# An antibody interface with a bacterial HMA domain

An arginine on a helix of the target, a bacterial HMA domain-containing protein, meets both chains of the antibody Fv examined here. All structures and outcomes below are computed predictions, and none has been measured experimentally.

The target sequence is: MLKSVTLEVIGNQSIACQGCEQRIERMLKALPGVERARAKASNQRIDILYDASKQDLSAMAEHLGAAGYQTKVM

The starting Fv is: VH: EVQLVQSGGGLVKPGGSLRLSCAASGITLSRYFLSWVRQAPGKGLEWVSVIEPSDYAIYADSVKGRFTISRDNSKNTLYLQMNSLRAEDTAVYYCARLQYLPGSNALFLYWGQGTLVTVSS VL: DIQMTQSPSSLSASVGDRVTITCRASQSNGNPLNWYQQKPGKAPKLLIYATSSLQSGVPSRFSGSGSETEFTLTISSLHPDDFATYYCQQGDYDLRFTFGQGTKVEIK

Numbering is sequential along each chain; antibody residues are marked heavy or light, and unmarked residues belong to the target. Initially, that arginine, Arg23, lies against heavy Phe33, heavy Glu52 and light Leu95, and shares a backbone hydrogen bond with light Tyr93. Nearby Arg26 faces CDR-H2. Each step is compared with the parent, the best design so far.

## CDR-H2 and the other heavy loops

Carrying heavy glutamate 52 to threonine and heavy tyrosine 56 to isoleucine, the binder is predicted to attach far less firmly. In the parent, heavy Glu52 forms a salt bridge with Arg26, against which heavy Tyr56 rests. The variant cannot be placed reliably, perhaps because it lacks both the charge and the ring that suit an arginine.

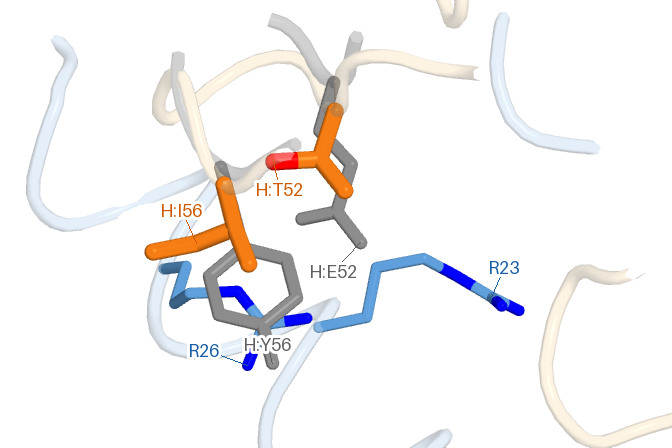
Heavy glutamate 52 to threonine and tyrosine 56 to isoleucine, overlaid on the parent's pose near Arg23 and Arg26, with old side chains gray, new ones orange and target residues blue. Each close-up shows one of several predicted models, with close polar atoms joined by dashes; the text goes by what most predictions agree on, which may be fewer bonds.

With heavy arginine 31 to asparagine and heavy tyrosine 56 to phenylalanine, the modelled grip is looser than before. Heavy Arg31 only grazes His63 in the parent, and the variant's pose is uncertain. Keeping a ring for Arg26 may soften the loss, although the mutations cannot be judged separately.

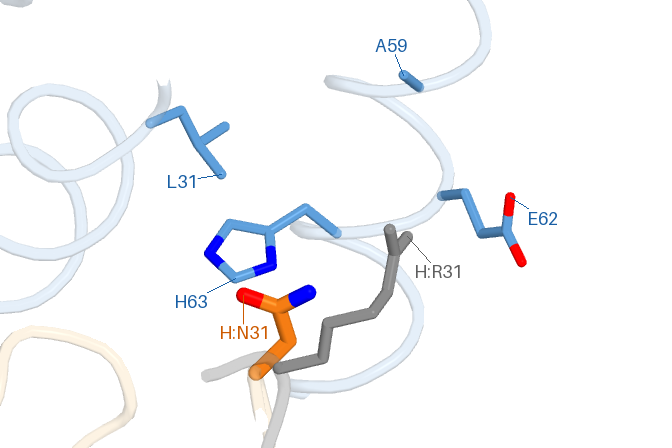
Heavy arginine 31 to asparagine, with Leu31, Glu62 and His63.

For heavy tyrosine 56 to glycine with heavy glycine 103 to proline, predicted affinity is greatly diminished. The first removes the side chain lying on Arg26; the second constrains CDR-H3 where it brushes Asn12. Either could alter a loop's shape, but no dependable structure emerges.

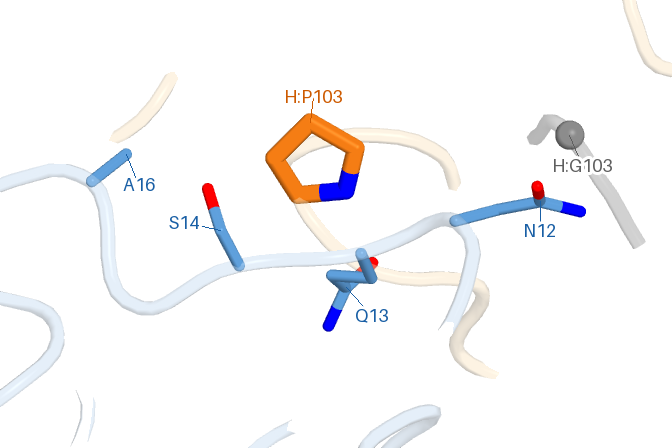
Heavy glycine 103 to proline, overlaid on the parent's pose near Asn12 and Gln13.

Against the target, the variant with heavy glutamate 52 to histidine and heavy serine 54 to arginine is computed to perform far worse. Both original residues contact Arg26. Removing an acid and adding a base there plausibly repels the target's arginines, though the new contacts are unresolved. The starting design remains the parent.

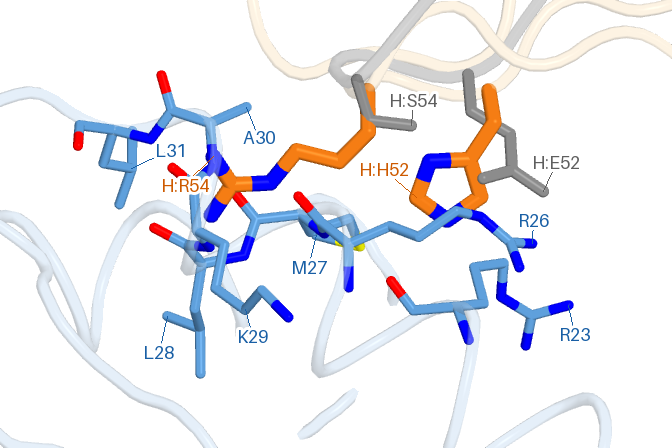
Heavy glutamate 52 to histidine and serine 54 to arginine, overlaid on the parent's pose near Arg23 and Arg26.

## The CDR3 loops and their surroundings

Were the binder to take on heavy asparagine 105 to leucine and light aspartate 94 to glutamate, the predicted result would be improved binding. Heavy Leu105 settles against Gln13, which the asparagine scarcely reaches. Light Glu94 brushes Cys17 and Arg23, whereas the shorter aspartate has no lasting contact, and heavy Glu52 gains a salt bridge with Arg23. Packing and charge pairing may both contribute, and both mutations pass into the parent.

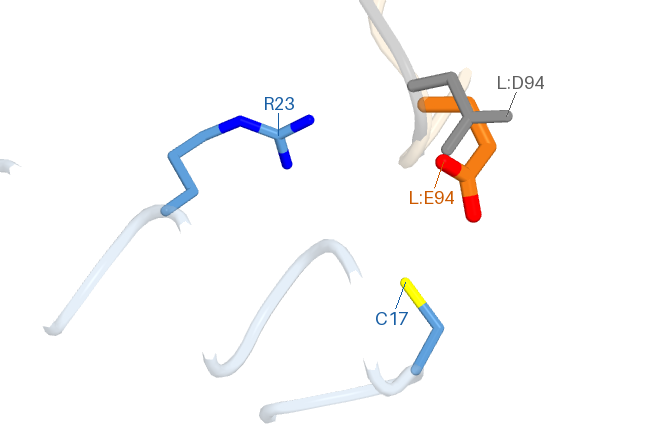
Light aspartate 94 to glutamate, with Cys17 and Arg23.

Heavy tyrosine 32 to threonine with heavy tyrosine 100 to phenylalanine appears to improve modelled binding. Heavy position 32 gives up a faint contact with Ala66, while heavy Phe100 keeps the tyrosine's contacts with Gln13, Ala67 and Gly68. The hydroxyl thus seems dispensable on this patch, although the contacts do not reveal which mutation helps. Both are kept.

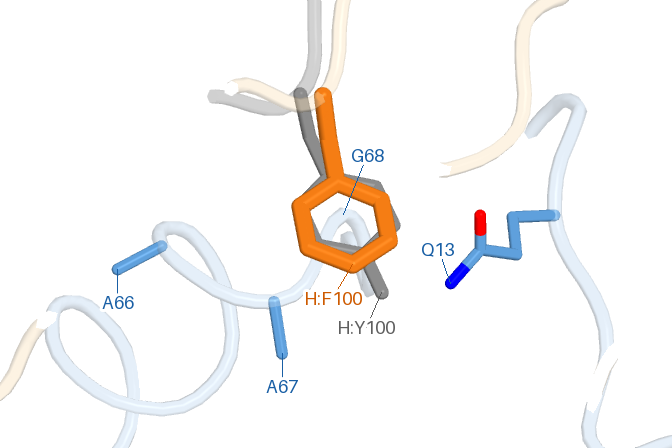
Heavy tyrosine 100 to phenylalanine, with Gln13, Ala67 and Gly68.

Carrying light glutamine 55 to leucine, the binder is expected to attach more firmly. Neither residue at this CDR-L2 position makes sustained contact with the target. The packing of heavy Leu105 against Gln13, which evidently varies between models, is regained, suggesting an indirect effect on CDR-H3. This variant becomes the parent.

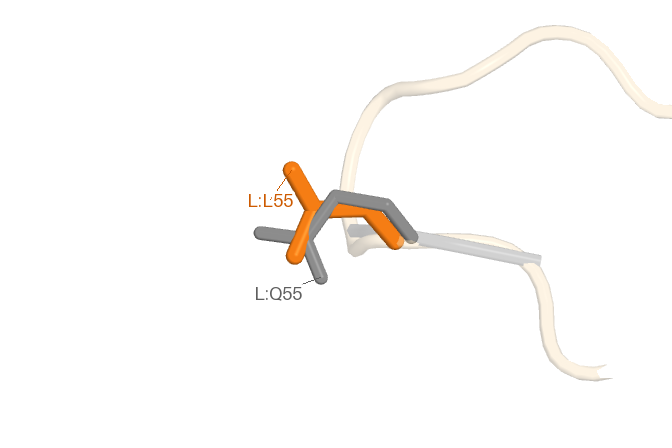
Light glutamine 55 to leucine, with no target residue near enough to draw.

With heavy proline 53 to leucine and heavy phenylalanine 100 to tyrosine, the predicted grip is much looser. Heavy Leu53 retains Met27 and His63 and adds Ala66, while the tyrosine keeps the phenylalanine's partners. However, heavy Phe33 loses Met27, and heavy Arg31 loses the packing it has by now acquired against Leu31 and His63. Since earlier parents accommodate the tyrosine, replacing the compact, rigid proline may be what disturbs these neighbours, but the step does not isolate it.

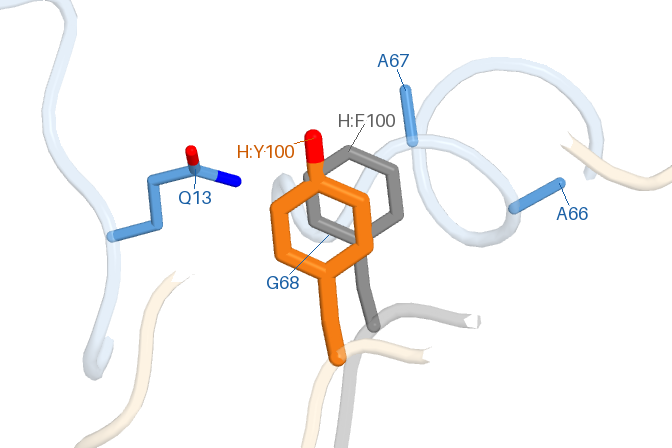
Heavy phenylalanine 100 to tyrosine, with Gln13, Ala67 and Gly68.

For heavy phenylalanine 100 to asparagine with heavy leucine 105 to tyrosine, computed affinity falls sharply, and the pose becomes uncertain. A small amide probably cannot cover Ala67 and Gly68 as the ring does, and tyrosine may be too large for the leucine's place beside Gln13.

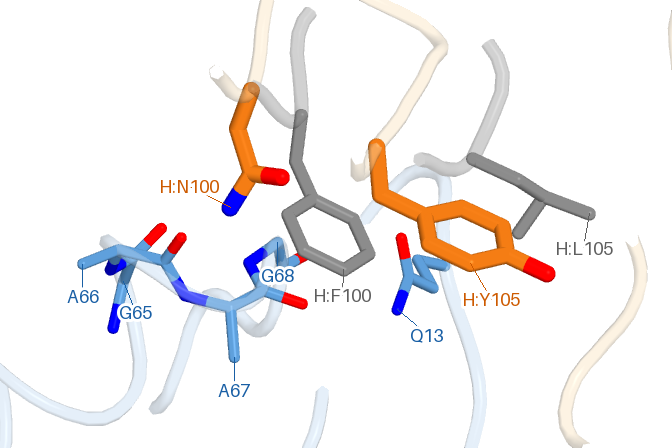
Heavy phenylalanine 100 to asparagine and leucine 105 to tyrosine, overlaid on the parent's pose near Gln13 and Ala67.

## The aromatic residues facing Arg23 and Arg26

The variant with heavy phenylalanine 33 to tryptophan and heavy tyrosine 56 to histidine is predicted to perform far worse than the parent. Heavy Phe33 spans the helical residues Arg23, Met27 and Ala67, where an indole might not fit, and histidine offers Arg26 a smaller ring. Without a trustworthy pose, both explanations remain tentative.

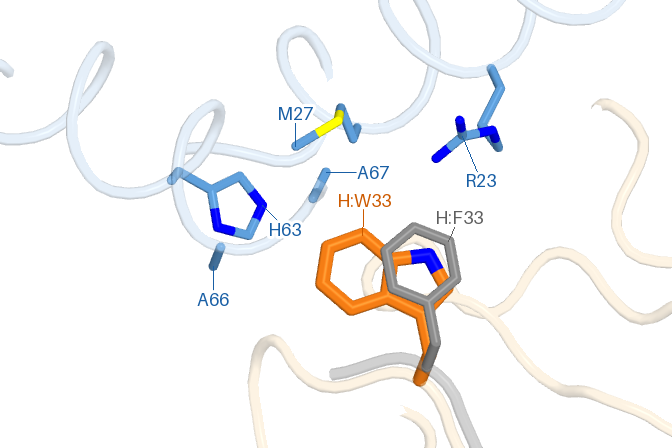
Heavy phenylalanine 33 to tryptophan, with Arg23, Met27 and Ala67.

Were the binder to take on heavy tyrosine 56 to glutamate alone, the expected result would be a large loss of binding. An acid could in principle pair with Arg26, yet no convincing complex forms. This position seems to need the broad aromatic face, which can support a flat guanidinium group.

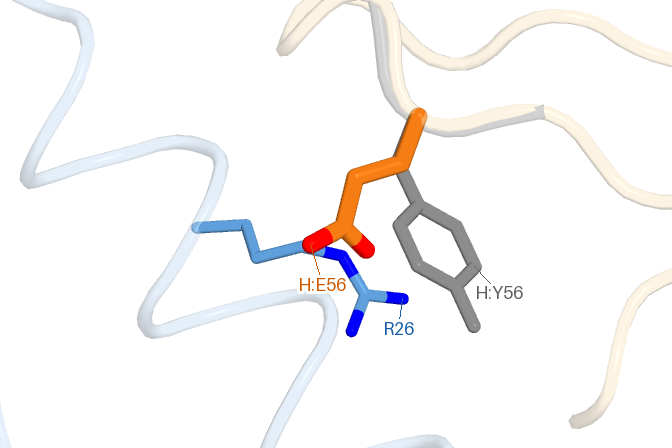
Heavy tyrosine 56 to glutamate, overlaid on the parent's pose beside Arg26.

## Contacts around Gln13, Ala16 and Cys20

Heavy serine 54 to arginine with light tyrosine 93 to histidine appears to impair predicted binding severely. The arginine would bring bulk and like charge toward Arg26, while histidine may cover Ala16 and Cys20 less well than tyrosine. The variant's own contacts cannot be established.

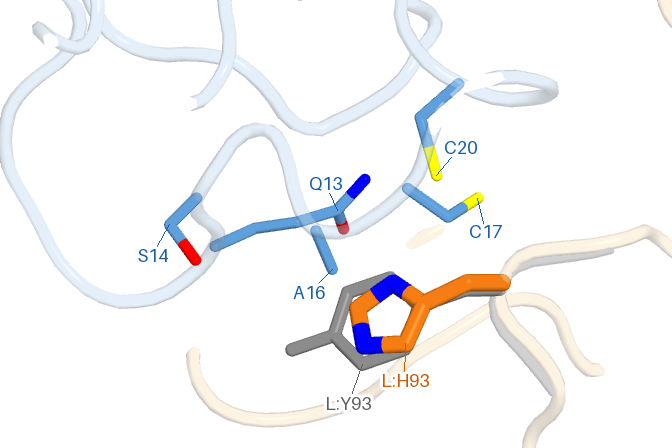
Light tyrosine 93 to histidine, overlaid on the parent's pose near Ala16 and Cys20.

Carrying light glutamate 94 to tyrosine and light leucine 95 to tryptophan, the binder is modelled to attach far less firmly. Light Tyr94 lies against Cys17 and Gly19, and light Trp95 preserves the contact with Arg23, but heavy Leu105 loses Gln13. The added bulk may shift the interface, and removing an acid near Arg23 may also be costly.

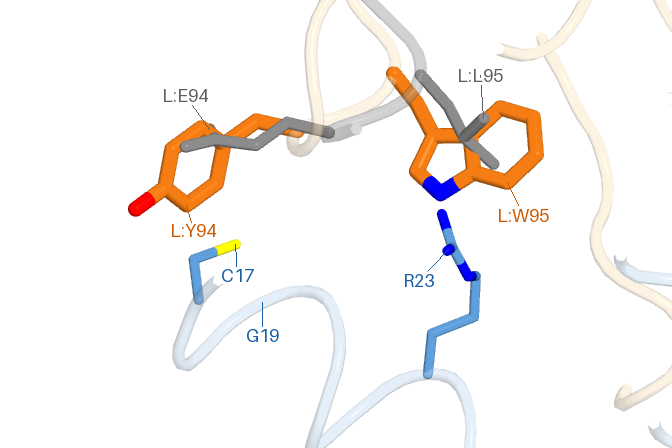
Light glutamate 94 to tyrosine and leucine 95 to tryptophan, with Cys17, Gly19 and Arg23.

With heavy phenylalanine 100 to threonine and light tyrosine 93 to threonine, the computed grip is far looser, and no clear binding mode remains. Short, branched threonines probably cannot replace the rings resting on Gln13, Ala67 and Gly68 and on Ala16 and Cys20, respectively.

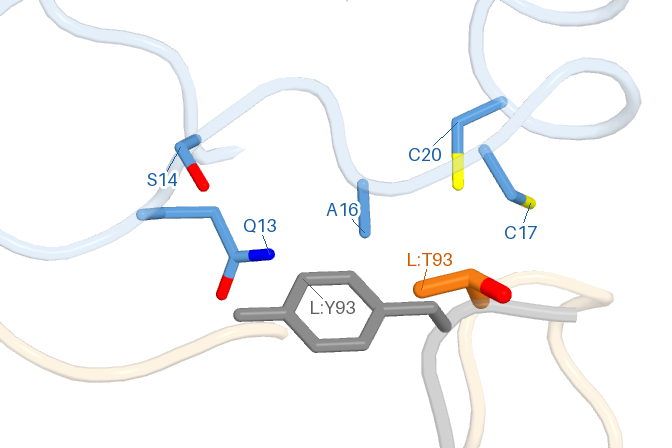
Light tyrosine 93 to threonine, with Ala16, Cys17 and Cys20.

For heavy phenylalanine 100 to histidine with heavy glycine 103 to tyrosine, predicted affinity is much lower than the parent's. Histidine presents a more polar ring to Ala67, and tyrosine may crowd the loop where glycine skims Asn12. The pose is too uncertain to distinguish these possibilities.

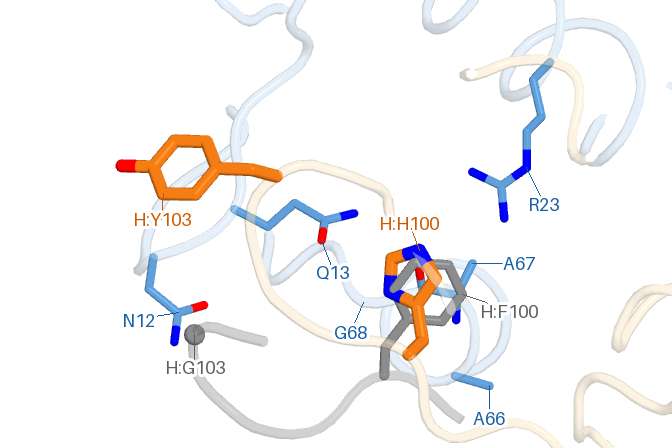
Heavy phenylalanine 100 to histidine and glycine 103 to tyrosine, with Asn12, Gln13 and Ala67.

## The surface from Arg23 to Leu31

Against the target, the variant with heavy arginine 31 to asparagine and heavy glutamate 52 to aspartate is expected to fare far worse. Its placement is unresolved, but both side chains are shorter. Aspartate keeps the charge yet may fail to bridge Arg23 and Arg26, while asparagine may fall short of Leu31 and His63.

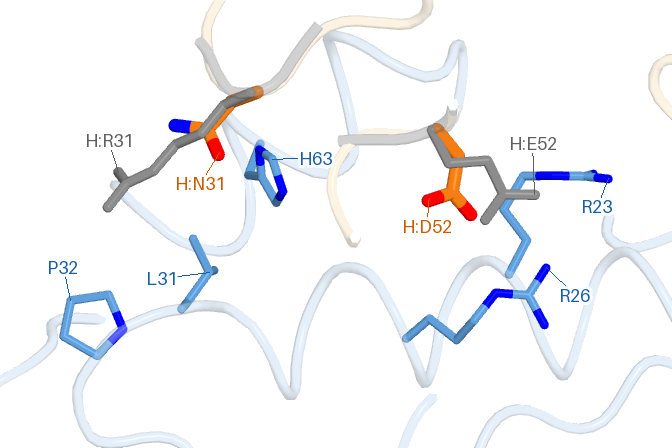
Heavy arginine 31 to asparagine and glutamate 52 to aspartate, overlaid on the parent's pose near Arg23, Arg26, Leu31 and His63.

Were the binder to adopt heavy serine 54 to leucine, the predicted result would be a large loss of binding. Serine sits against Arg26, and the leucine variant yields no reliable arrangement. Together with the arginine variants at this position, this suggests that there is little room for a large side chain.

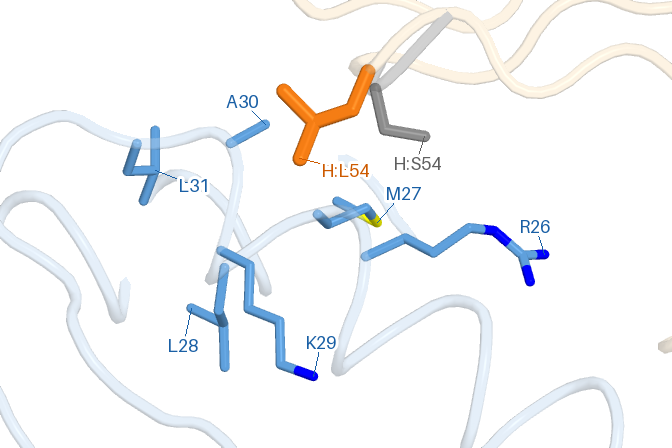
Heavy serine 54 to leucine, overlaid on the parent's pose near Arg26, Met27 and Ala30.

## The interface as a whole

The best design is predicted to bind far better than the starting Fv. It carries heavy tyrosine 32 to threonine, tyrosine 100 to phenylalanine and asparagine 105 to leucine, together with light glutamine 55 to leucine and aspartate 94 to glutamate.

Its sequence is: VH: EVQLVQSGGGLVKPGGSLRLSCAASGITLSRTFLSWVRQAPGKGLEWVSVIEPSDYAIYADSVKGRFTISRDNSKNTLYLQMNSLRAEDTAVYYCARLQFLPGSLALFLYWGQGTLVTVSS VL: DIQMTQSPSSLSASVGDRVTITCRASQSNGNPLNWYQQKPGKAPKLLIYATSSLLSGVPSRFSGSGSETEFTLTISSLHPDDFATYYCQQGDYELRFTFGQGTKVEIK

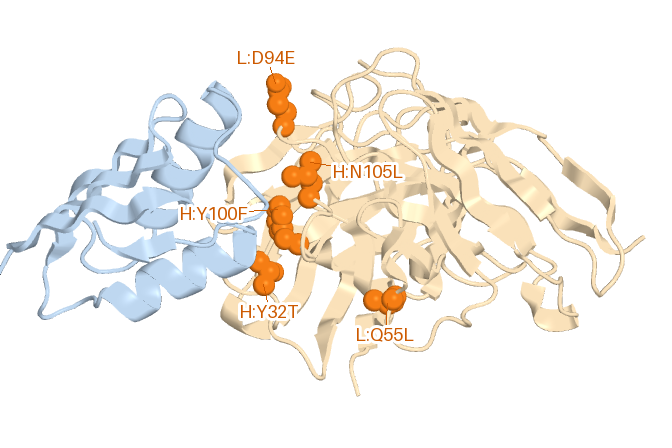
The final complex, with the target pale blue, the binder pale orange and side chains that differ from the start as orange spheres.

The predictions favor a binder that meets Arg23 and Arg26 with a glutamate at heavy 52, supported by heavy Phe33, heavy Tyr56 and light Leu95. Alongside these, they favor a small residue at heavy 54, proline at heavy 53 and a long side chain at heavy 31. Toward the target's loops, the preferred combination is phenylalanine at heavy 100, leucine at heavy 105, tyrosine at light 93 and glutamate at light 94, with leucine at light 55 outside the contact surface.

Only the preferences at heavy 54, heavy 56 and light 55 rest on single mutations; the others are inferred from pairs. Within that limit, the models argue against adding bulk or positive charge beside Arg26, shortening the bridging acid, enlarging residues that already pack on Arg23, and exchanging the contacting rings for smaller, more polar side chains.